User: My target is a DUF3168 domain-containing protein from Rhodobacterales, possibly just one domain of it.

Target sequence: MSTSIDLQTLIYERLVADARVHALVGDRIFDRMPADADYPCITFGPSDYSPDDMDCIEGRDETLQLDCWAVDHGRLRPAKEIADAVKKALHQFEADAGDSALITMTVEGVRVMRDRDGITGHGIVTVTANLEEA

Starting nanobody: EVQLVESGGRLVRTGGSLRLSCAASGRNFSRYQVGWFRQAPGKEREVVAAIPDDGEVAWHADFVKGRFTISRDNAKNTVYLQMNSLKPEDTAVYYCAALSSSSSSAAYQYWGQGTQVTVSS

Computed backbone of the complex, before any changes:
């Protein structure tokens, strides 16, 4: 029976507790962008299950995207600061998944770009969570 | 693995100042984020401020912003809470707590026993 873990909830709880992230966005961490969202904020993006573990008895991989949003007259530095704080909070983070299982998170990349409106900074943090069972 | 001891709580008049200390024993204190919490009688425990392991960026709850300042000295394994312009509603037991940046849990794992702060009118 597979271990059922809400990776989004685990990440949410980690980010809300992190002092660096909290200093930048408070608790404005959303499942999706609210219609009247206050900036800066973080939203959850696409999540994928990796099929590449078919050849081993290791756990499964899941890749998640976190979107960091900040508005500063088109400047990208505030979005980069949020993305860097998210990376520091999640990279190599390990969580006990029960039944002697362990989740390890790896930040695969950070990209920062200007949104189409020319004024919103968008930081994209890609995270892979790997579940290893004892 | 980490033991925390708060000190410095006492009776202070409204408008006064006080500095709390959170002394840590155990190994690798410099790898822990530390938060200050408080609990007034009949109320839930609430976070007051937090500081990351390297001390670069701290945050403070809105109800204490401008009055309280968290800081840390990793060479002394100590975190401080400087409390200025104290008000009667700041009366509470103050706790420090540690969260490992690489622990297997998102929640604060280690807690001190608390130190009482009382602010008189």
């Amino acid at each position: 029976m597979s271990t059922s873990i809400d990776l989004q909830t685990l990440i949410y709880e980690r980010l809300v507790a992190d002092a660096r992230v909290h200093a930048l966005v408070g608790d404005r961490i959303f499942d999706r962008m609210p219609a009247d969202a206050d900036y800066p904020c973080i939203t959850f993006g696409p999540s994928d299950y990796s099929p590449d573990d078919m050849d081993c008895i290791e756990g499964r991989d899941e890749t998640l995207q976190l979107d960091c949003w900040a508005v500063d007259h088109g400047r990208l530095r505030p979005a980069k600061e949020i993305a860097d704080a998210v990376k520091k909070a999640l990279h190599q983070f390990e969580a006990d998944a029960g039944d002697s299982a362990l989740i390890t998170m790896t930040v695969e990349g950070v990209r920062v770009m200007r949104d189409r409106d020319g004024i919103t900074g968008h930081g994209i943090v890609t995270v892979t969570a790997n579940l290893e069972e004892a | 693995e980490v033991q925390l001891v708060e000190s410095g709580g006492r009776l202070v008049r409204t408008g006064g100042s006080l500095r709390l200390s959170c002394a840590a024993s155990g190994r690798n204190f410099s790898r822990y984020q530390v938060g200050w919490f408080r609990q007034a009688p009949g109320k839930e425990r609430e976070v007051v401020a937090a500081i990351p392991d390297d001390g670069e960026v701290a945050w403070h709850a809105d109800f204490v912003k401008g009055r309280f300042t968290i800081s840390r000295d990793n060479a002394k394994n100590t975190v401080y809470l400087q409390m200025n312009s104290l008000k009667p509603e700041d009366t509470a037991v103050y706790y420090c707590a540690a969260l490992s940046s690489s622990s297997s849990s998102a929640a604060y794992q280690y807690w001190g026993q608390g130190t009482q702060v009382t602010v008189s009118s």

Where does the nanobody sit?

Reply: On a helical patch around target Arg14 to Ala23, and a neighbouring strand carrying Glu94 and Asp96. Structures and outcomes here all come from computational prediction, not measurement. Numbering runs sequentially along each chain, without an antibody scheme.

User: Is binding gained or reduced with Ser102 to Arg and Ser103 to Leu in the nanobody's CDR3?

Reply: Gained, in the prediction, so this variant becomes the template for further substitutions. The serines hardly engage the target. Arg102 forms salt bridges with target Glu94 and Asp96, while Leu103 pairs with their backbones and rests against target Leu10, Arg14, Phe93 and Ala95. Charge pairing and nonpolar burial could both contribute.

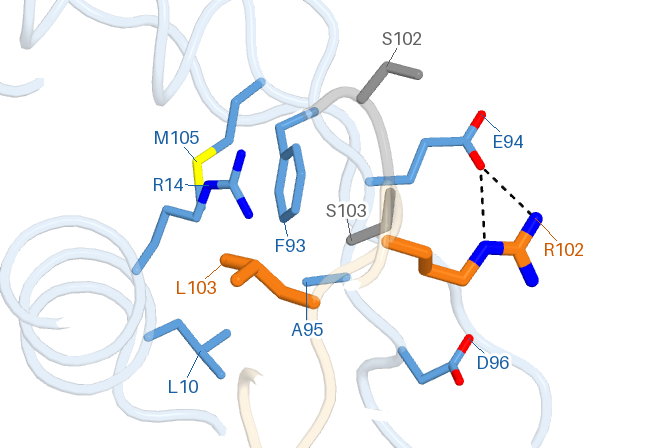
Ser102 to Arg and Ser103 to Leu on the new pose, with old side chains gray, new ones orange, and target residues including Phe93, Glu94 and Asp96 blue. In every panel, a dashed line is a polar contact in that particular model; the discussion ignores those that don't recur across predictions.

User: Is the Ser100 to Ala variant worth pursuing for binding?

Reply: No, it is predicted to bind worse. This CDR3 position loses its backbone hydrogen bond to target Arg14, and binder Leu103 leaves target Leu10 and Ala95. Alanine has the same backbone groups, so the loop probably shifts in this template.

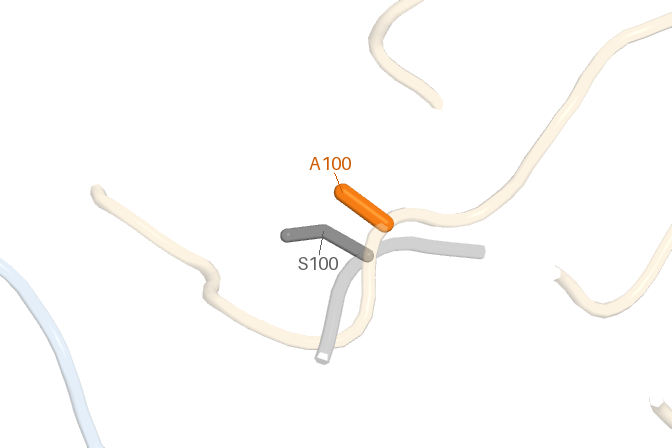
Ser100 to Ala in the binder.

User: Does combining Pro52 to Gly, Ser101 to Thr, Arg102 to Tyr and Leu103 to Tyr improve binding, or is it a liability?

Reply: It's a large predicted liability, leaving no reliable placement. In the template, CDR2's Pro52 meets target Arg20, while Arg102 and Leu103 hold the target strand. Lost charge, added bulk or glycine's flexibility could be responsible.

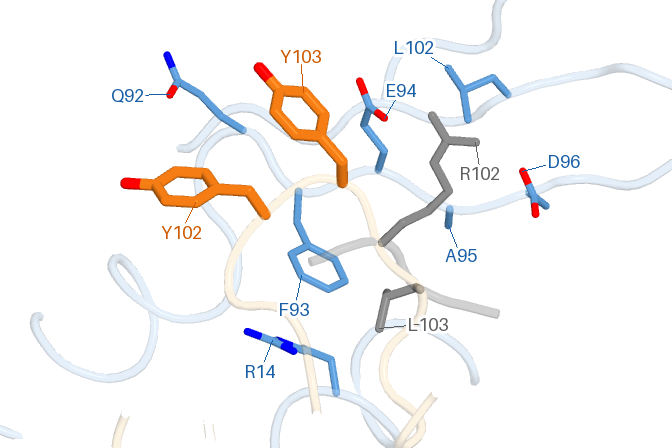
Arg102 to Tyr and Leu103 to Tyr, overlaid on the template pose near target Phe93, Glu94 and Asp96.

User: Would dropping Ser100 to Gln with Tyr108 to Val mean missing a better binder?

Reply: No, drop it; predicted binding declines sharply. In the template's CDR3, Ser100 bonds through its backbone to target Arg14, and Tyr108 only grazes target Ala17. The variant's pose is too uncertain for contacts to explain the loss.

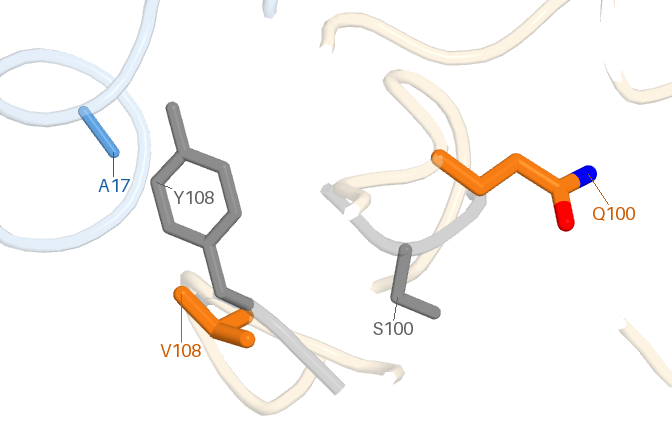
Ser100 to Gln and Tyr108 to Val, overlaid on the template pose with target Ala17.

User: Is binding gained or reduced with Gln33 to Leu?

Reply: Greatly reduced, as modelled, with no dependable pose. CDR1's Gln33 hydrogen bonds to the backbone of target Ala17 and Ala19. Leucine's side chain cannot, which probably leaves those polar groups without a partner.

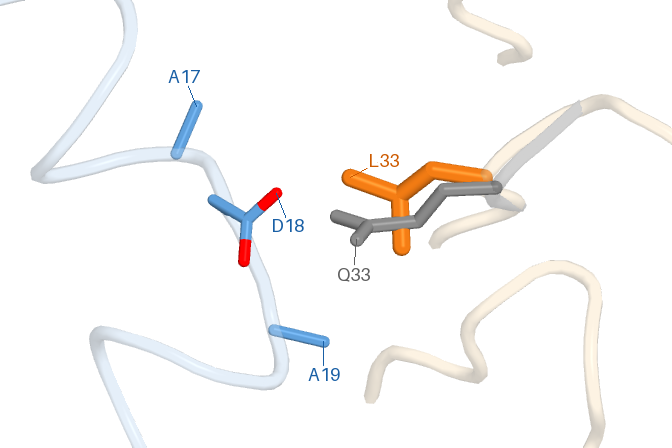
Gln33 to Leu, overlaid on the template pose beside target Ala17, Asp18 and Ala19.

User: Is Trp59 to Tyr with Leu99 to Asn worth pursuing?

Reply: No, it is expected to bind far worse. CDR2's Trp59 lies against target His22, and CDR3's Leu99 against target Arg14. Both substitutions reduce nonpolar surface, but the variant docks unconvincingly and neither can be singled out.

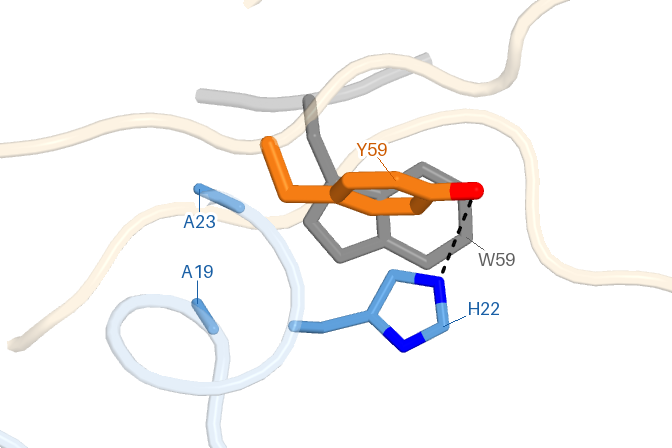
Trp59 to Tyr with target Ala19, His22 and Ala23.

User: Does Ala50 to Lys improve binding, or is it a liability?

Reply: It improves predicted binding and joins the template. In CDR2, Ala50 merely brushes target Ala19. Lysine packs there and hydrogen bonds to target His22 and the backbone of Val16 and Ala17. Its long reach and amino group apparently suit carbonyls exposed at a helix end. Binder Gln33 meanwhile trades its bond to target Ala17 for one to Asp18.

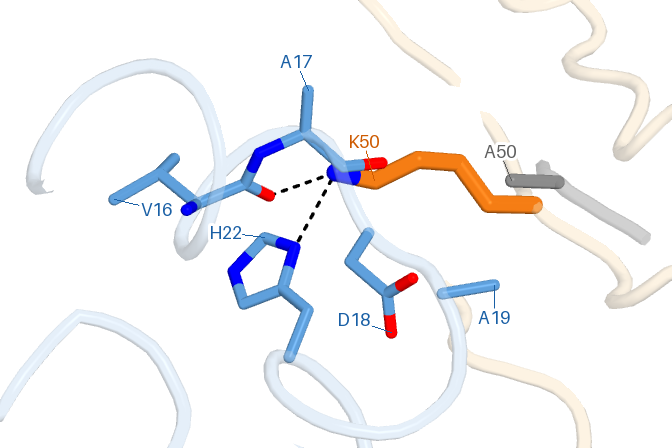
Ala50 to Lys with target Val16, Ala17, Ala19 and His22.

User: Would dropping the variant with Val57 to Tyr, Trp59 to Tyr, Leu103 to Ser and Ala107 to Leu mean missing a better binder?

Reply: Yes, keep it; it is predicted to bind better, and all four enter the template. In CDR2, Val57 scarcely reaches the target, whereas Tyr57 lies against target Arg20 and Leu24. Tyr59 preserves tryptophan's contacts with target His22 and Ala23. In CDR3, Ser103 gives up leucine's hold on the strand, and Leu107 finds no steady partner. Tyr57 plausibly outweighs that loss, but its effect isn't isolated.

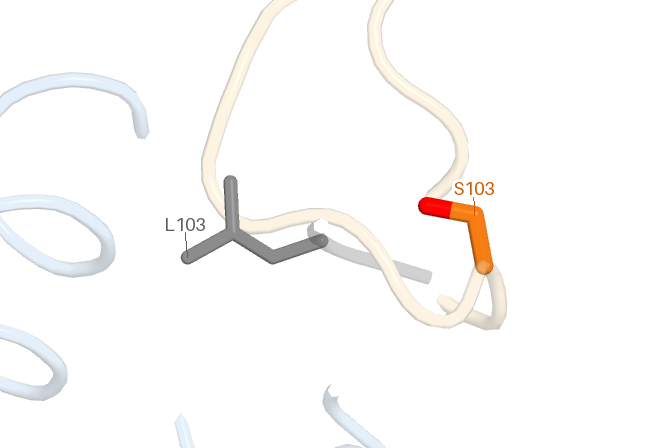
Leu103 to Ser, with the old binder overlaid on the new pose.

User: Is binding gained or reduced with Asp54 to Arg, Leu99 to Ile and Tyr108 to Asp?

Reply: Much reduced, by prediction, with no trustworthy pose. CDR2's Asp54 forms a salt bridge with target Arg20, which arginine would likely repel. Binder Leu99 and Tyr108 both cover target Ala17, with Tyr108 also bonding to its backbone, so any of the three could matter.

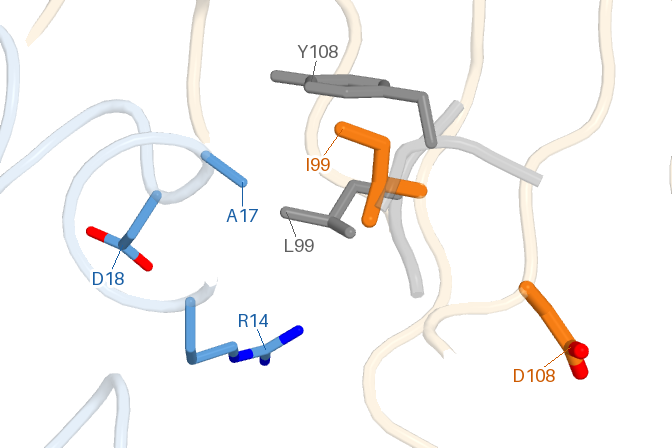
Leu99 to Ile and Tyr108 to Asp, overlaid on the template pose near target Arg14, Ala17 and Asp18.

User: Is Gln33 to Asp with Tyr59 to Arg worth pursuing?

Reply: No, modelled binding is far worse, and the placement is uncertain. Aspartate would put negative charge where binder Gln33 bonds to target Asp18, while arginine removes the ring lying on target His22 and Ala23. Either could hurt.

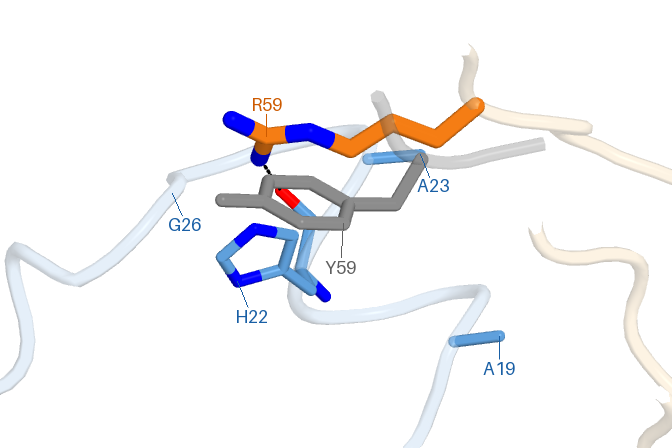
Tyr59 to Arg with target Ala19, His22, Ala23 and Gly26.

User: Does Tyr59 to Arg with Leu99 to Tyr and Ser100 to Arg improve binding, or is it a liability?

Reply: It's a severe liability in the prediction. The original residues contact target His22, Ala23, Ala17 and Arg14. Larger CDR3 side chains may crowd the helix, and Arg100 may repel target Arg14, though no credible pose emerges to confirm this.

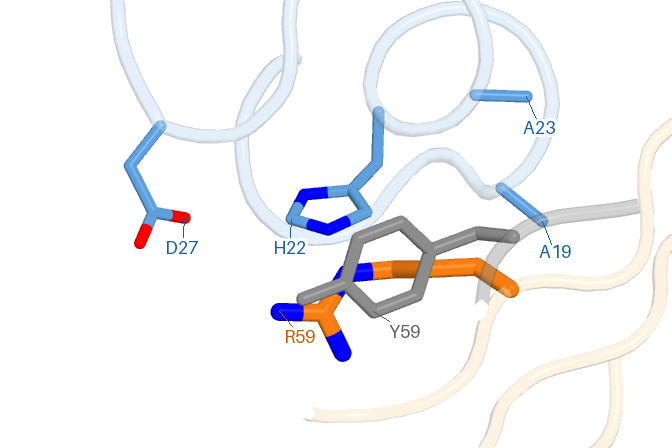
Tyr59 to Arg with target Ala19, His22, Ala23 and Asp27.

User: Suppose I drop the variant with Lys50 to Ala, Pro52 to Thr and Tyr59 to Trp. Would I miss a better binder?

Reply: No, computed binding falls steeply. Thr52 and Trp59 retain their predecessors' contacts, but Ala50 loses lysine's hydrogen bonds, and binder Asp53 loses its salt bridge to target Arg20. Since Lys50 helps on its own, its removal is the likeliest cause.

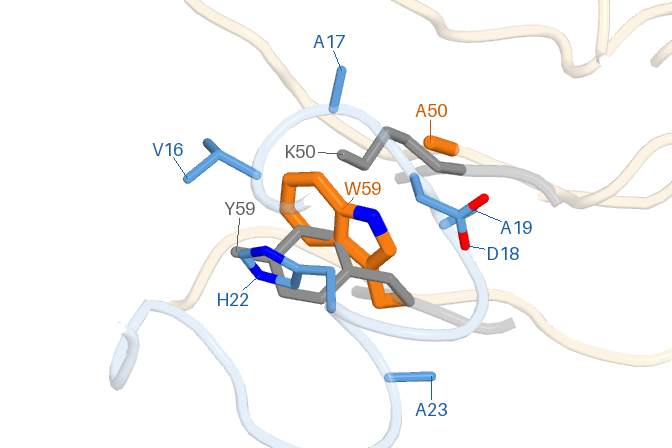
Lys50 to Ala and Tyr59 to Trp with target Val16, Ala17, His22 and Ala23.

User: Is binding gained or reduced with Gln33 to Ile and Ala106 to Lys?

Reply: Heavily reduced, according to the prediction, without a reliable pose. Like leucine, isoleucine lacks glutamine's hydrogen-bonding amide. CDR3's Ala106 sits against target Glu13 and Arg14, where lysine may also be too large.

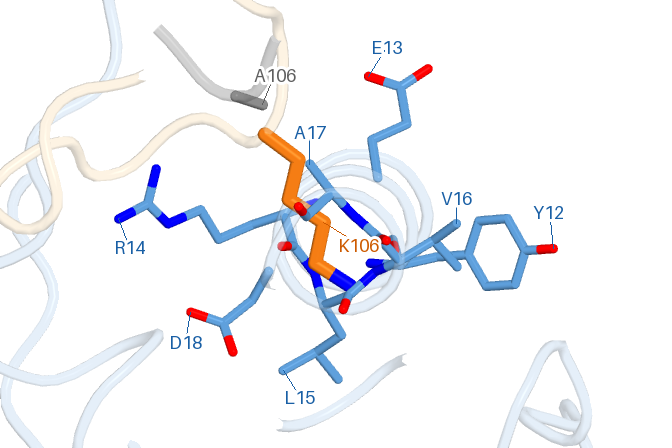
Ala106 to Lys, overlaid on the template pose near target Glu13, Arg14 and Ala17.

User: Is the variant with Ile51 to Leu, Ser100 to Gly, Ser105 to Asp and Tyr108 to Glu worth pursuing?

Reply: No, expected binding is far weaker, and the docking is unclear. Binder Ile51 and Ser105 make only marginal contact. Glycine may loosen CDR3 at target Arg14, aspartate may repel target Glu94, and glutamate removes the ring covering target Ala17.

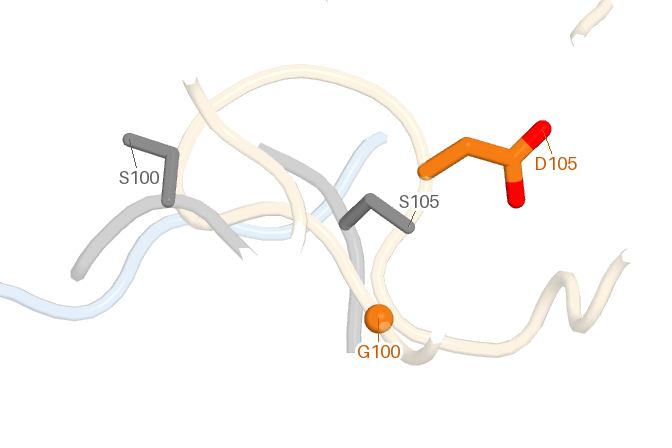
Ser100 to Gly and Ser105 to Asp in the binder.

User: Does Pro52 to Ala with Ser100 to Ala and Ser101 to Glu improve binding, or is it a liability?

Reply: It improves modelled binding, and all three are kept. Ala52 still meets target Arg20 but leaves Ala19. Glu101 loses serine's backbone bond to target Arg14, while Ala100 keeps its own this time, suggesting that substitution depends on context. Binder Tyr57 gains contact with target Glu81, but the contacts don't clearly explain the improvement.

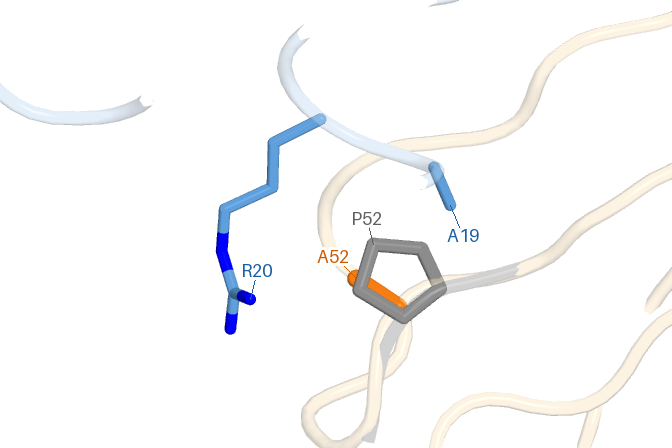
Pro52 to Ala with target Ala19 and Arg20.

User: Which design is best overall?

Reply: That latest variant, predicted to bind far better than the start: EVQLVESGGRLVRTGGSLRLSCAASGRNFSRYQVGWFRQAPGKEREVVAKIADDGEYAYHADFVKGRFTISRDNAKNTVYLQMNSLKPEDTAVYYCAALAERSSSALYQYWGQGTQVTVSS

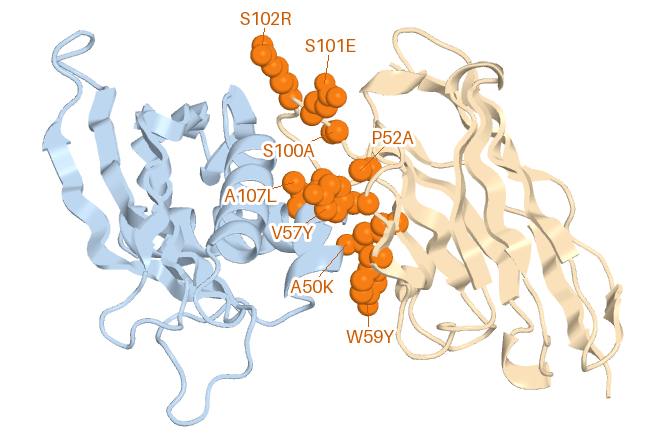
The whole final complex, with the target pale blue, the binder pale orange and side chains differing from the start as orange spheres.

User: What does this target want from a binder?

Reply: The predictions favor hydrogen-bond donors facing target Val16 to Ala19. Binder Gln33 and Lys50 have the clearest support, each from a single substitution. Around target Arg20, the best design places acidic Asp53 and Asp54, plus Tyr57, which also bonds to target Glu81. An aromatic ring at binder position 59 covers target His22 and Ala23.

In its CDR3, Leu99, Tyr108 and now Leu107 surround target Ala17, and a small residue at 100 offers its backbone to target Arg14. Along the strand, binder Arg102 ends up bonding to target Gln92, and Ser103 pairs with target Glu94's backbone.

The predictions disfavor a hydrophobic residue at binder position 33 and losing Lys50. Less certainly, since these come from combined substitutions, they also disfavor arginine at 54 or 59, bulk at 100 or 106, and replacing Leu99 or Tyr108.